Researcher: How does a binder cover exposed hydrophobic side chains while also satisfying the polar loops around them? That is the problem at this site on a Rap1a immunity protein domain-containing protein from Yersiniaceae.

The target is: MIKQVSFLAALLFSSMANAGFYSGSGLLAESGGYVKNKSGEATVAEALNGGMFMGYVAGVFDTYSMQGNRNICPAAGMSIGVAADAVMQYLNEHPEQLHYSAPSVIMLALSAAYPCVRH

The starting helical minibinder is: SMKRVMENTIEQLEDLIEEYRRAKAAGASKDALNQIRSSIQLLLPLLAALFQMAKDLGVDLSEELVETSERTIRESREFLAATAQ

Here is the predicted structure of the unmutated complex.
């Protein structure tokens, strides 16, 4: 009886593990507005979400770049739009990562799209 | 790959701790030391998050990478605690 209540409480806490902060799924949901912005068909809410998506991707990239980024090596032609596209594609291809923190998933996404050359 | 990002982040954290120690020994200003410390504060949670994600998802981490990740996380936390002022 008591063990079953404790087990259920532990399961509930586990299922809420990223609820209070940006996750990959929250970021992916905002990317829908980004697509609508590009086509010129966004509602006000979609335009806001698309801007938040682009701004968050840019902010994460810039923050780590200011601190000596060693994981992402932009090619010629990299822009916030190209980076946002790469992040969106990565999120759709890796559904198993969607409940982890958005900064870690963005770093994985951009490092995959723009790898640094090794000897 | 996730392993490569982890390896690079470990290397960055190790380099930043050494940079802080050299700068302090050279008499660097409080602001210069705080900038290095801020970089460590940013990168440590990234390494910890990637390490946890890799374990949860069953990424094949070598024994060396597991040990180095655990050591770097511990040392970075201890460093931040010891330099908090």
């Amino acid at each position: 009886m008591i063990k079953q209540v404790s087990f259920l409480a532990a399961l509930l806490f586990s299922s809420m593990a990223n609820a209070g902060f940006y996750s990959g799924s929250g970021l992916l949901a905002e990317s829908g507005g980004y697509v609508k912005n590009k086509s010129g068909e966004a509602t006000v809410a979609e335009a806001l979400n698309g801007g938040m998506f682009m701004g968050y991707v840019a902010g994460v990239f810039d923050t780590y770049s200011m601190q000596g980024n060693r994981n992402i090596c932009p090619a010629a032609g990299m822009s916030i739009g190209v980076a946002a596209d790469a992040v969106m594609q990565y999120l759709n291809e890796h559904p198993e990562q969607l409940h982890y923190s958005a900064p870690s998933v963005i770093m994985l996404a951009l490092s995959a799209a723009y790898p640094c050359v090794r000897h | 790959s996730m392993k490569r990002v982890m390896e690079n982040t470990i290397e960055q954290l190790e380099d930043l701790i050494e940079e802080y120690r050299r700068a302090k020994a050279a008499g660097a200003s409080k602001d210069a030391l705080n900038q290095i410390r801020s970089s460590i504060q940013l990168l440590l949670p990234l390494l910890a998050a990637l390490f946890q994600m890799a374990k949860d998802l069953g990424v094949d981490l070598s024994e060396e990478l597991v040990e180095t990740s655990e050591r770097t996380i511990r040392e970075s936390r201890e460093f931040l605690a010891a330099t908090a002022q």

Modeller: The effects described here are plausible but untested, since structures and outcomes alike are computed. Each design is compared with the template, the best design so far.

Researcher: What happens with binder substitutions Q12K and L42R?

Modeller: The design is expected to be a much weaker binder. In the template, Q12 on helix 1 hydrogen-bonds to the target's G68 backbone and touches R70, while L42 on helix 2 rests against target T63, Y64 and Q67. The variant cannot be placed reliably, and neither substitution can be singled out.

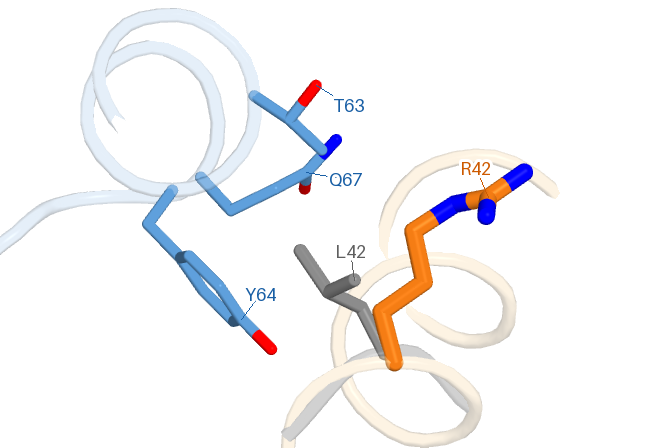
L42R overlaid on the template pose near target T63, Y64 and Q67, with the old side chain gray, the new orange and target residues blue. The close-ups each come from a single predicted structure, whose polar contacts are dashed; a bond that most other predictions lack is treated as absent in the text.

Researcher: And Q12L alone?

Modeller: A much weaker binder is expected, again without a dependable pose. Leucine's side chain cannot hydrogen-bond to target G68, a link this template may rely on.

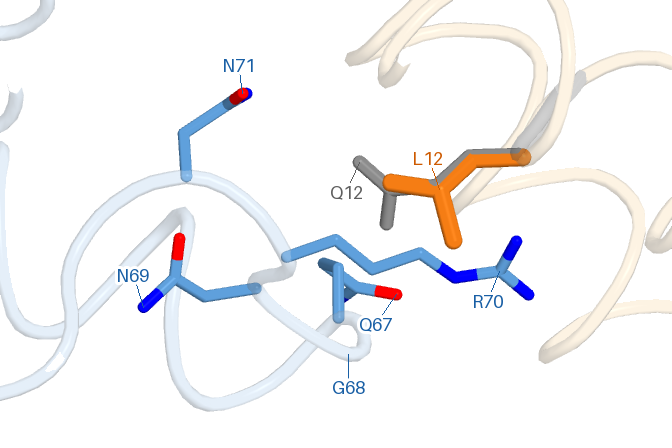
Q12L overlaid on the template pose beside target G68 and R70.

Researcher: What about N8E, on helix 1?

Modeller: It is expected to be a weaker binder. N8 hydrogen-bonds to target N71 and the R70 backbone. Glutamate's placement is uncertain, but it lacks the amide's hydrogen-bond donor, which may matter.

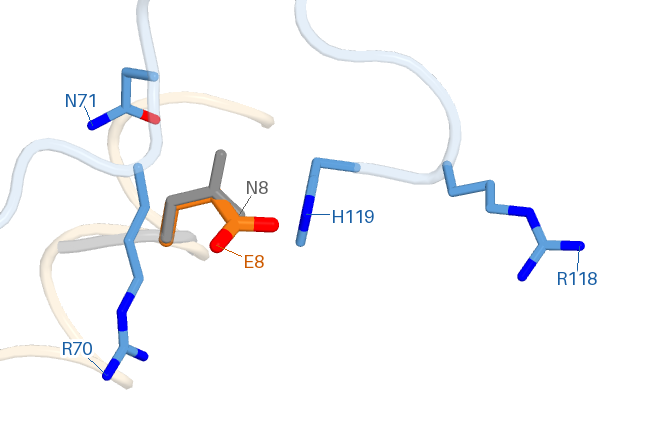
N8E near target R70, N71 and R118.

Researcher: How does L50V, on helix 2, fare?

Modeller: This design is expected to be a stronger binder and becomes the template. Valine keeps leucine's contact with target L108, while binder M2 gains contact with target Q97 and binder T9 hydrogen-bonds to target N71. Perhaps the smaller side chain lets the helices settle better.

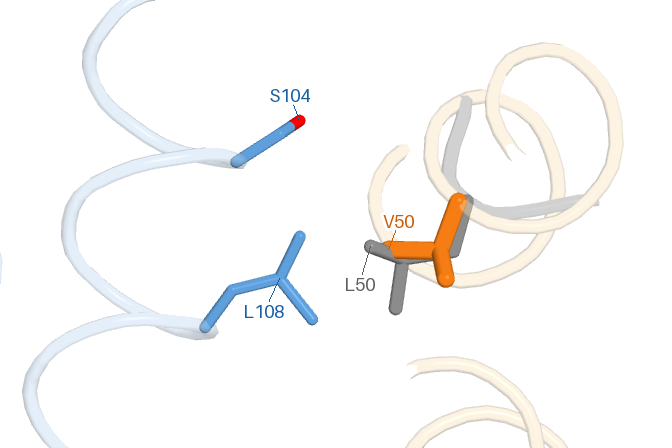
L50V beside target S104 and L108.

Researcher: What about Q12Y with M53H?

Modeller: Together they are expected to give a much weaker binder. Q12 now bonds to the target backbone at G68 and R70, and M53 on helix 2 lies against target Q97, Y100 and L108. Rigid rings may fit poorly in place of these flexible chains, though no trustworthy pose shows it.

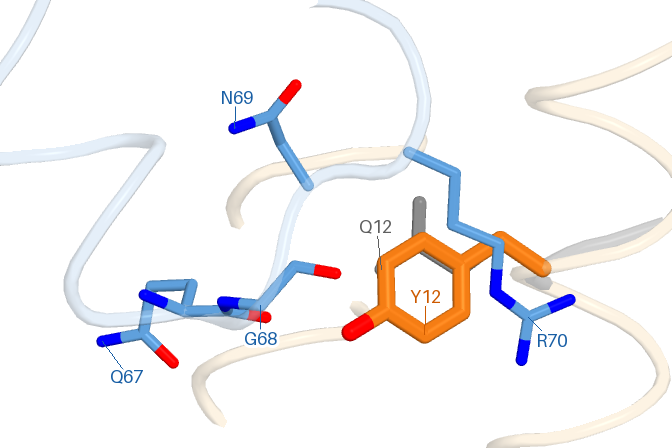
Q12Y overlaid on the template pose near target G68, N69 and R70.

Researcher: And N8E with M53L?

Modeller: The expectation is a much weaker binder, with no clear pose. The pair replaces the amide bonded to target N71 and puts a branched chain where methionine meets target L108. Either could contribute.

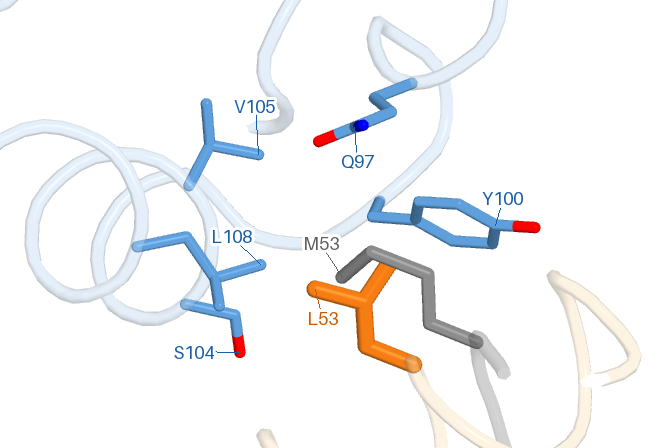
M53L among target Q97, Y100 and L108.

Researcher: What do M53I and L57W do?

Modeller: This too is expected to be a much weaker binder. L57, a turn beyond M53, touches target E96 and Y100. Branching at 53 or bulk at 57 might disturb the fit around that tyrosine, but the new contacts are uncertain.

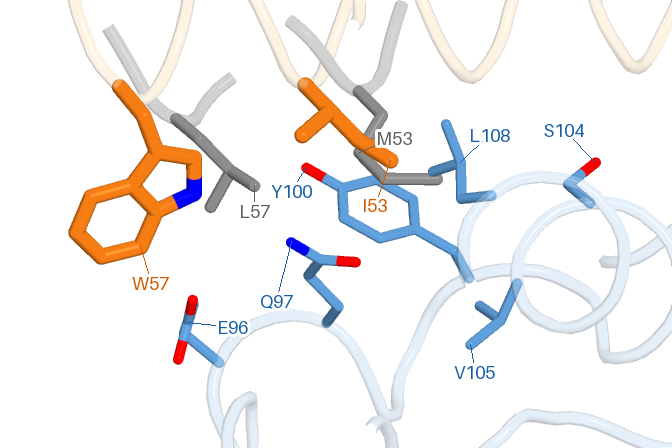
M53I and L57W near target E96, Q97, Y100 and L108.

Researcher: How about L42Y with A48F?

Modeller: A weaker binder is expected. Tyrosine retains leucine's contacts with target T63 and Q67 but loses Y64, suggesting a poorer fit. Binder position 48 has no lasting target contact either way, though an indirect effect is possible.

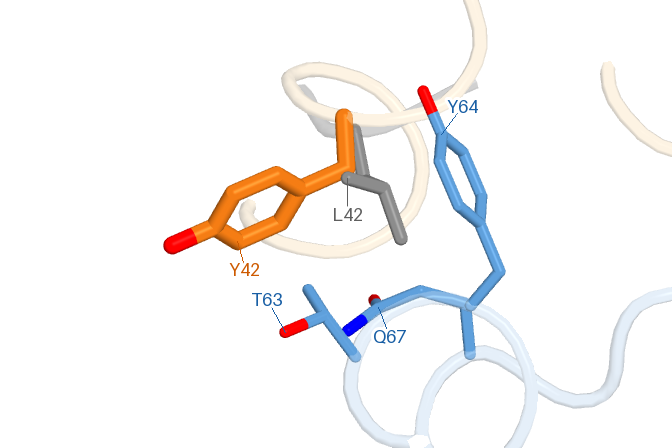
L42Y beside target T63, Y64 and Q67.

Researcher: And T9N with A49E?

Modeller: The result is expected to be a much stronger binder, and both substitutions enter the template. On helix 2, A49 only grazes target S104. Glutamate reaches target Y100, S101 and S104, hydrogen-bonding to the serine hydroxyls and the S101 backbone, donors well suited to a carboxylate. That plausibly outweighs binder position 9 losing its bond to target N71 and binder L43 losing target Y64, although the substitutions are not separated.

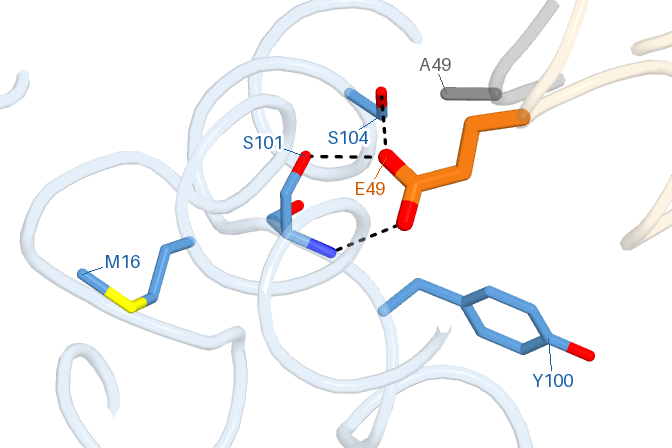
A49E near target Y100, S101 and S104.

Researcher: What does Q12L do on this template?

Modeller: It is expected to make a weaker binder. Glutamine bonds to the target's Q67 and G68 backbone and touches R70, whereas leucine merely brushes Q67 and G68. Binder E11 gains a salt bridge to target R70 and binder L43 regains target Y64, apparently without compensating.

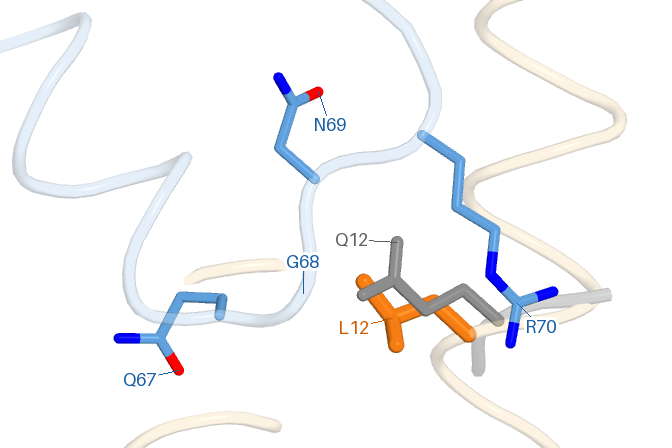
Q12L beside target Q67, G68 and R70.

Researcher: And Q12L together with L43N?

Modeller: That pair is expected to yield a stronger binder and is carried forward. L12 lies against target R70. On helix 2, where L43 has no persistent contact, N43 touches target Y64 and hydrogen-bonds to the G68 backbone. Since Q12L alone is unfavorable, L43N makes the difference, perhaps by taking over the backbone bonding that glutamine supplies.

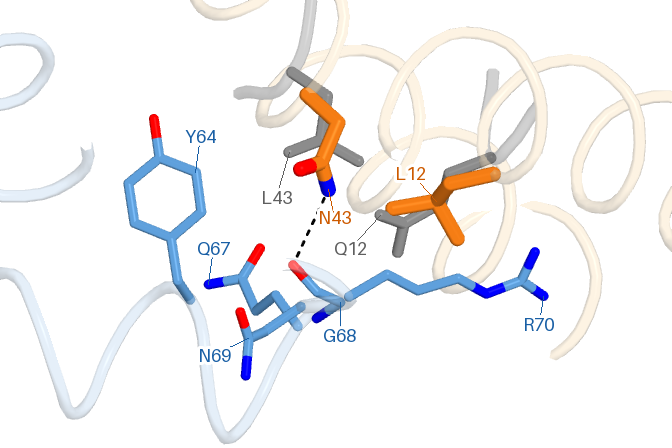
Q12L and L43N near target Y64, G68 and R70.

Researcher: What about E49K?

Modeller: The charge reversal is expected to give a weaker binder. Lysine only skims target S101 and S104, losing glutamate's hydrogen bonds and its contact with target Y100. This suggests the serines favor an acceptor.

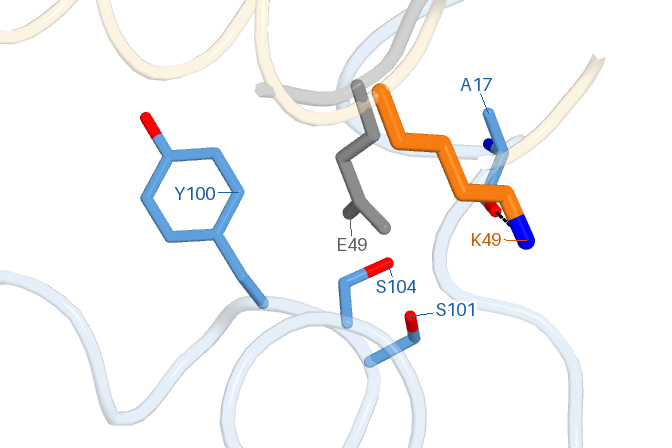
E49K beside target Y100, S101 and S104.

Researcher: How do L12Q and L42I fare?

Modeller: This design is expected to be a weaker binder. Glutamine adds bonds to the target backbone at Q67, G68 and R70, and isoleucine keeps leucine's partners. Nearby bonds rearrange, with binder N8 losing the target's R70 backbone, but the contacts do not clearly explain the outcome.

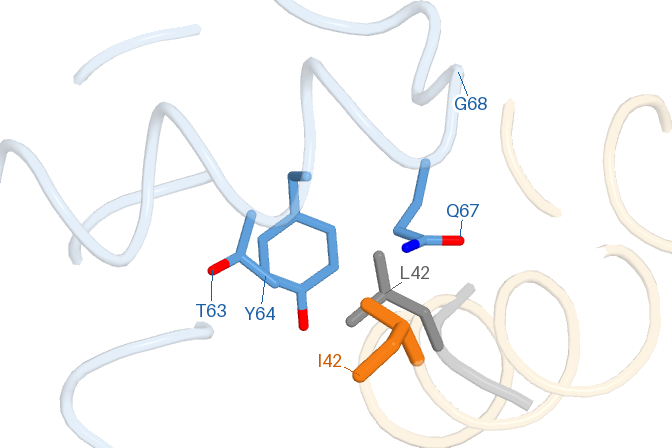
L42I beside target T63, Y64 and Q67.

Researcher: And binder substitutions V59E and S69V?

Modeller: Binding is expected to be about the same, so the template stays. Position 59, in a loop, and 69, on helix 3, make no sustained target contact before or after. Binder M2 loses target Q97 at little apparent cost.

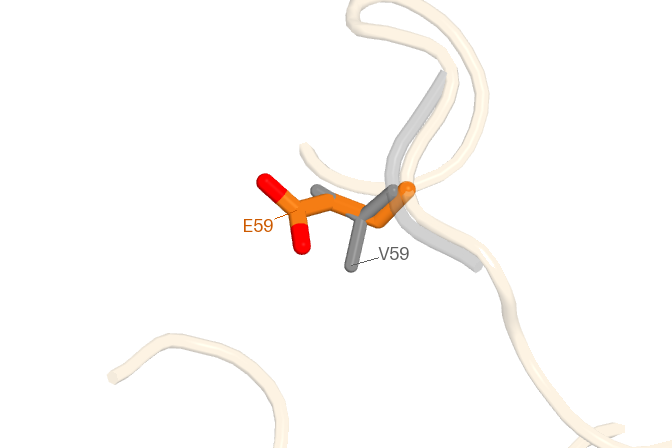
V59E, with no target residue close enough to draw.

Researcher: What does L12S do?

Modeller: A much weaker binder is expected. Serine trades leucine's packing against target R70 for bonds to the G68 and R70 backbone. Meanwhile, binder N8 loses its bond to that R70 backbone, and binder N9 its current bond to target N71. A short polar chain may cover the arginine poorly and unsettle its neighbors.

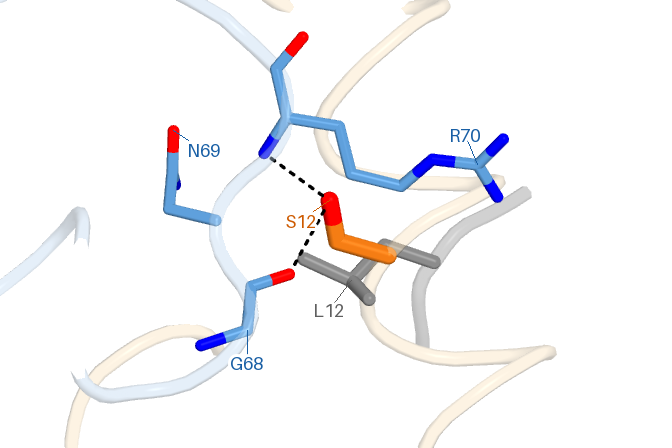
L12S near target G68, N69 and R70.

Researcher: What about M2R with V5I, early in helix 1?

Modeller: They are expected to produce a much weaker binder. M2 sits against target Q97 and L108, which arginine scarcely contacts. I5 keeps valine's contacts with target N71 and L108 and adds S111, while binder N43 loses target Y64. Charge beside a hydrophobic patch is a plausible cause, but crowding by isoleucine is also possible.

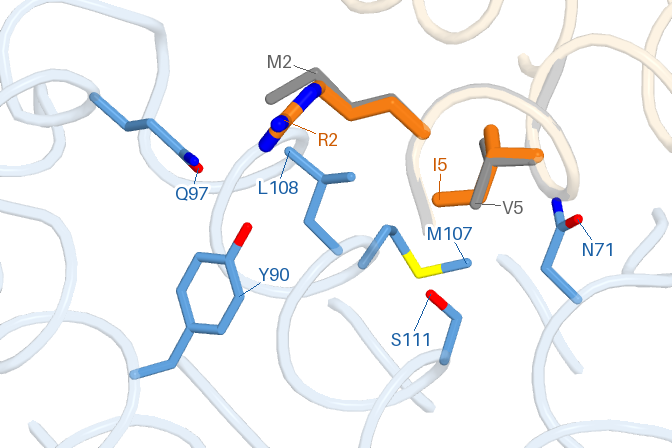
M2R and V5I near target N71, Q97, L108 and S111.

Researcher: And N43D?

Modeller: It is expected to be a much weaker binder. Aspartate bonds to target Y64 instead of the G68 backbone, and the pose shifts, with binder N8 losing its bond to target R70. Despite its similar shape, aspartate cannot donate to a backbone carbonyl, which may be asparagine's role.

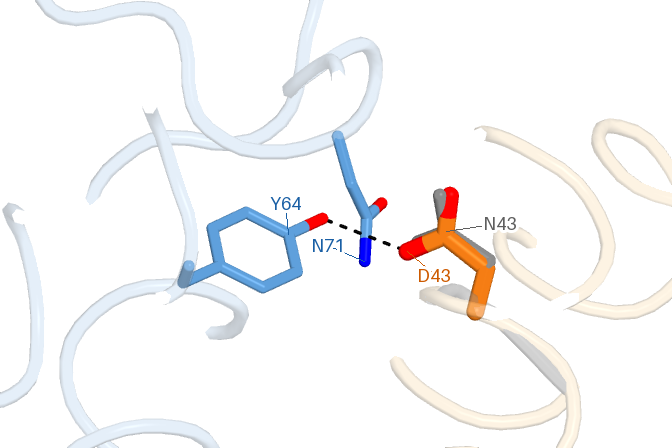
N43D near target Y64 and N71, with the old binder overlaid on the new pose.

Researcher: How about L46K with L57I?

Modeller: Here a much weaker binder is expected. L46, midway along helix 2, contacts target Y64, S104 and M107. Lysine loses S104, and binder L42 loses target T63 and Y64. Position 57 touches target E96 either way, so suspicion falls on charge in a hydrophobic setting, though L46K is not isolated.

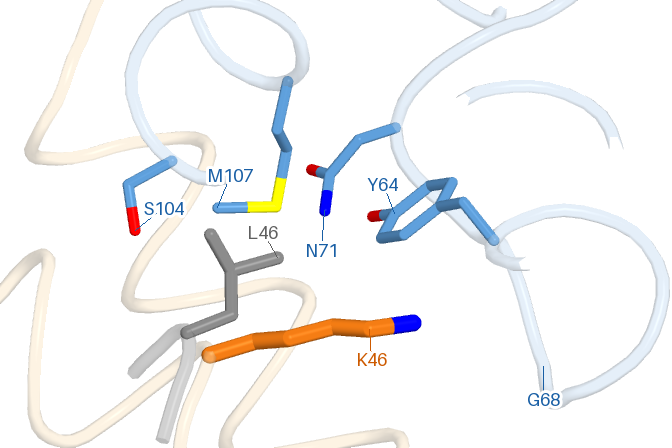
L46K among target Y64, S104 and M107.

Researcher: And M53L alone?

Modeller: That design is expected to be a much weaker binder. Leucine keeps target Q97 and Y100 but misses L108. Binder M2 also loses target Q97 and L108, and binder D56 loses its packing against target Y100. Methionine's reach probably helps hold this cluster together.

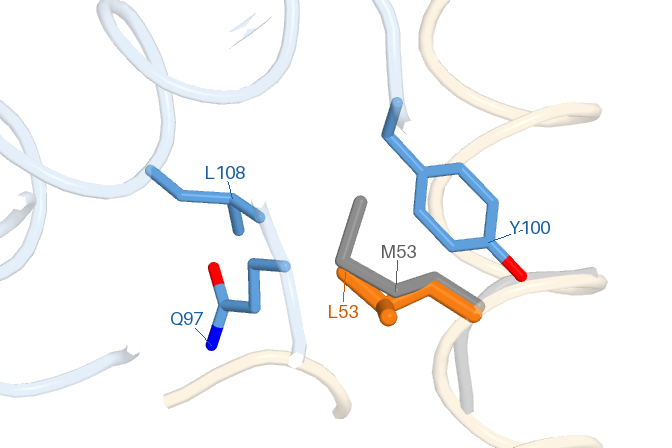
M53L beside target Q97, Y100 and L108.

Researcher: Which design ranks best overall?

Modeller: The template carrying T9N, Q12L, L43N, A49E and L50V, which is expected to be a much stronger binder than the start.

Its sequence is: SMKRVMENNIELLEDLIEEYRRAKAAGASKDALNQIRSSIQLNLPLLAEVFQMAKDLGVDLSEELVETSERTIRESREFLAATAQ

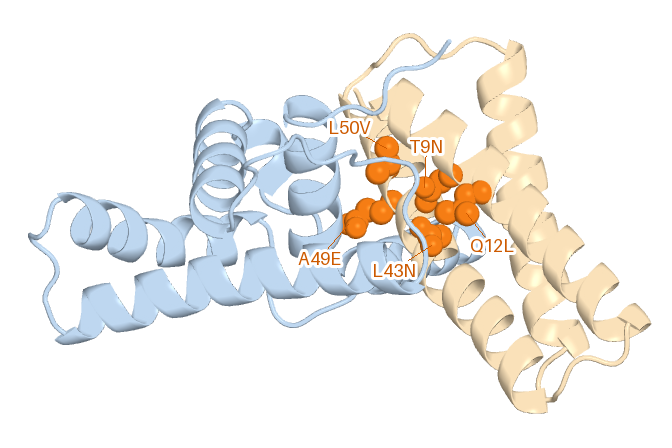
The final complex, with the target pale blue, the binder pale orange and side chains that differ from the start as orange spheres.

Researcher: What does this target want from a binder?

Modeller: The predictions favor fitted hydrophobic side chains: binder L42 and L46 against target Y64, and binder M2, V5, a small V50 and a long, flexible M53 around target L108. Evidence for positions 2, 5, 42 and 46 comes only from paired substitutions.

Around these, they favor glutamate at binder 49 for target S101 and S104, and asparagines at 8 and 43 for the target loop from G68 to N71. Binder position 12 depends on context: glutamine is preferred alongside L43, while leucine serves alongside N43. They disfavor carboxylates at 8 and 43, lysine at 49, serine at 12, leucine at 53 and, less certainly, positive charge at 2, 42 and 46.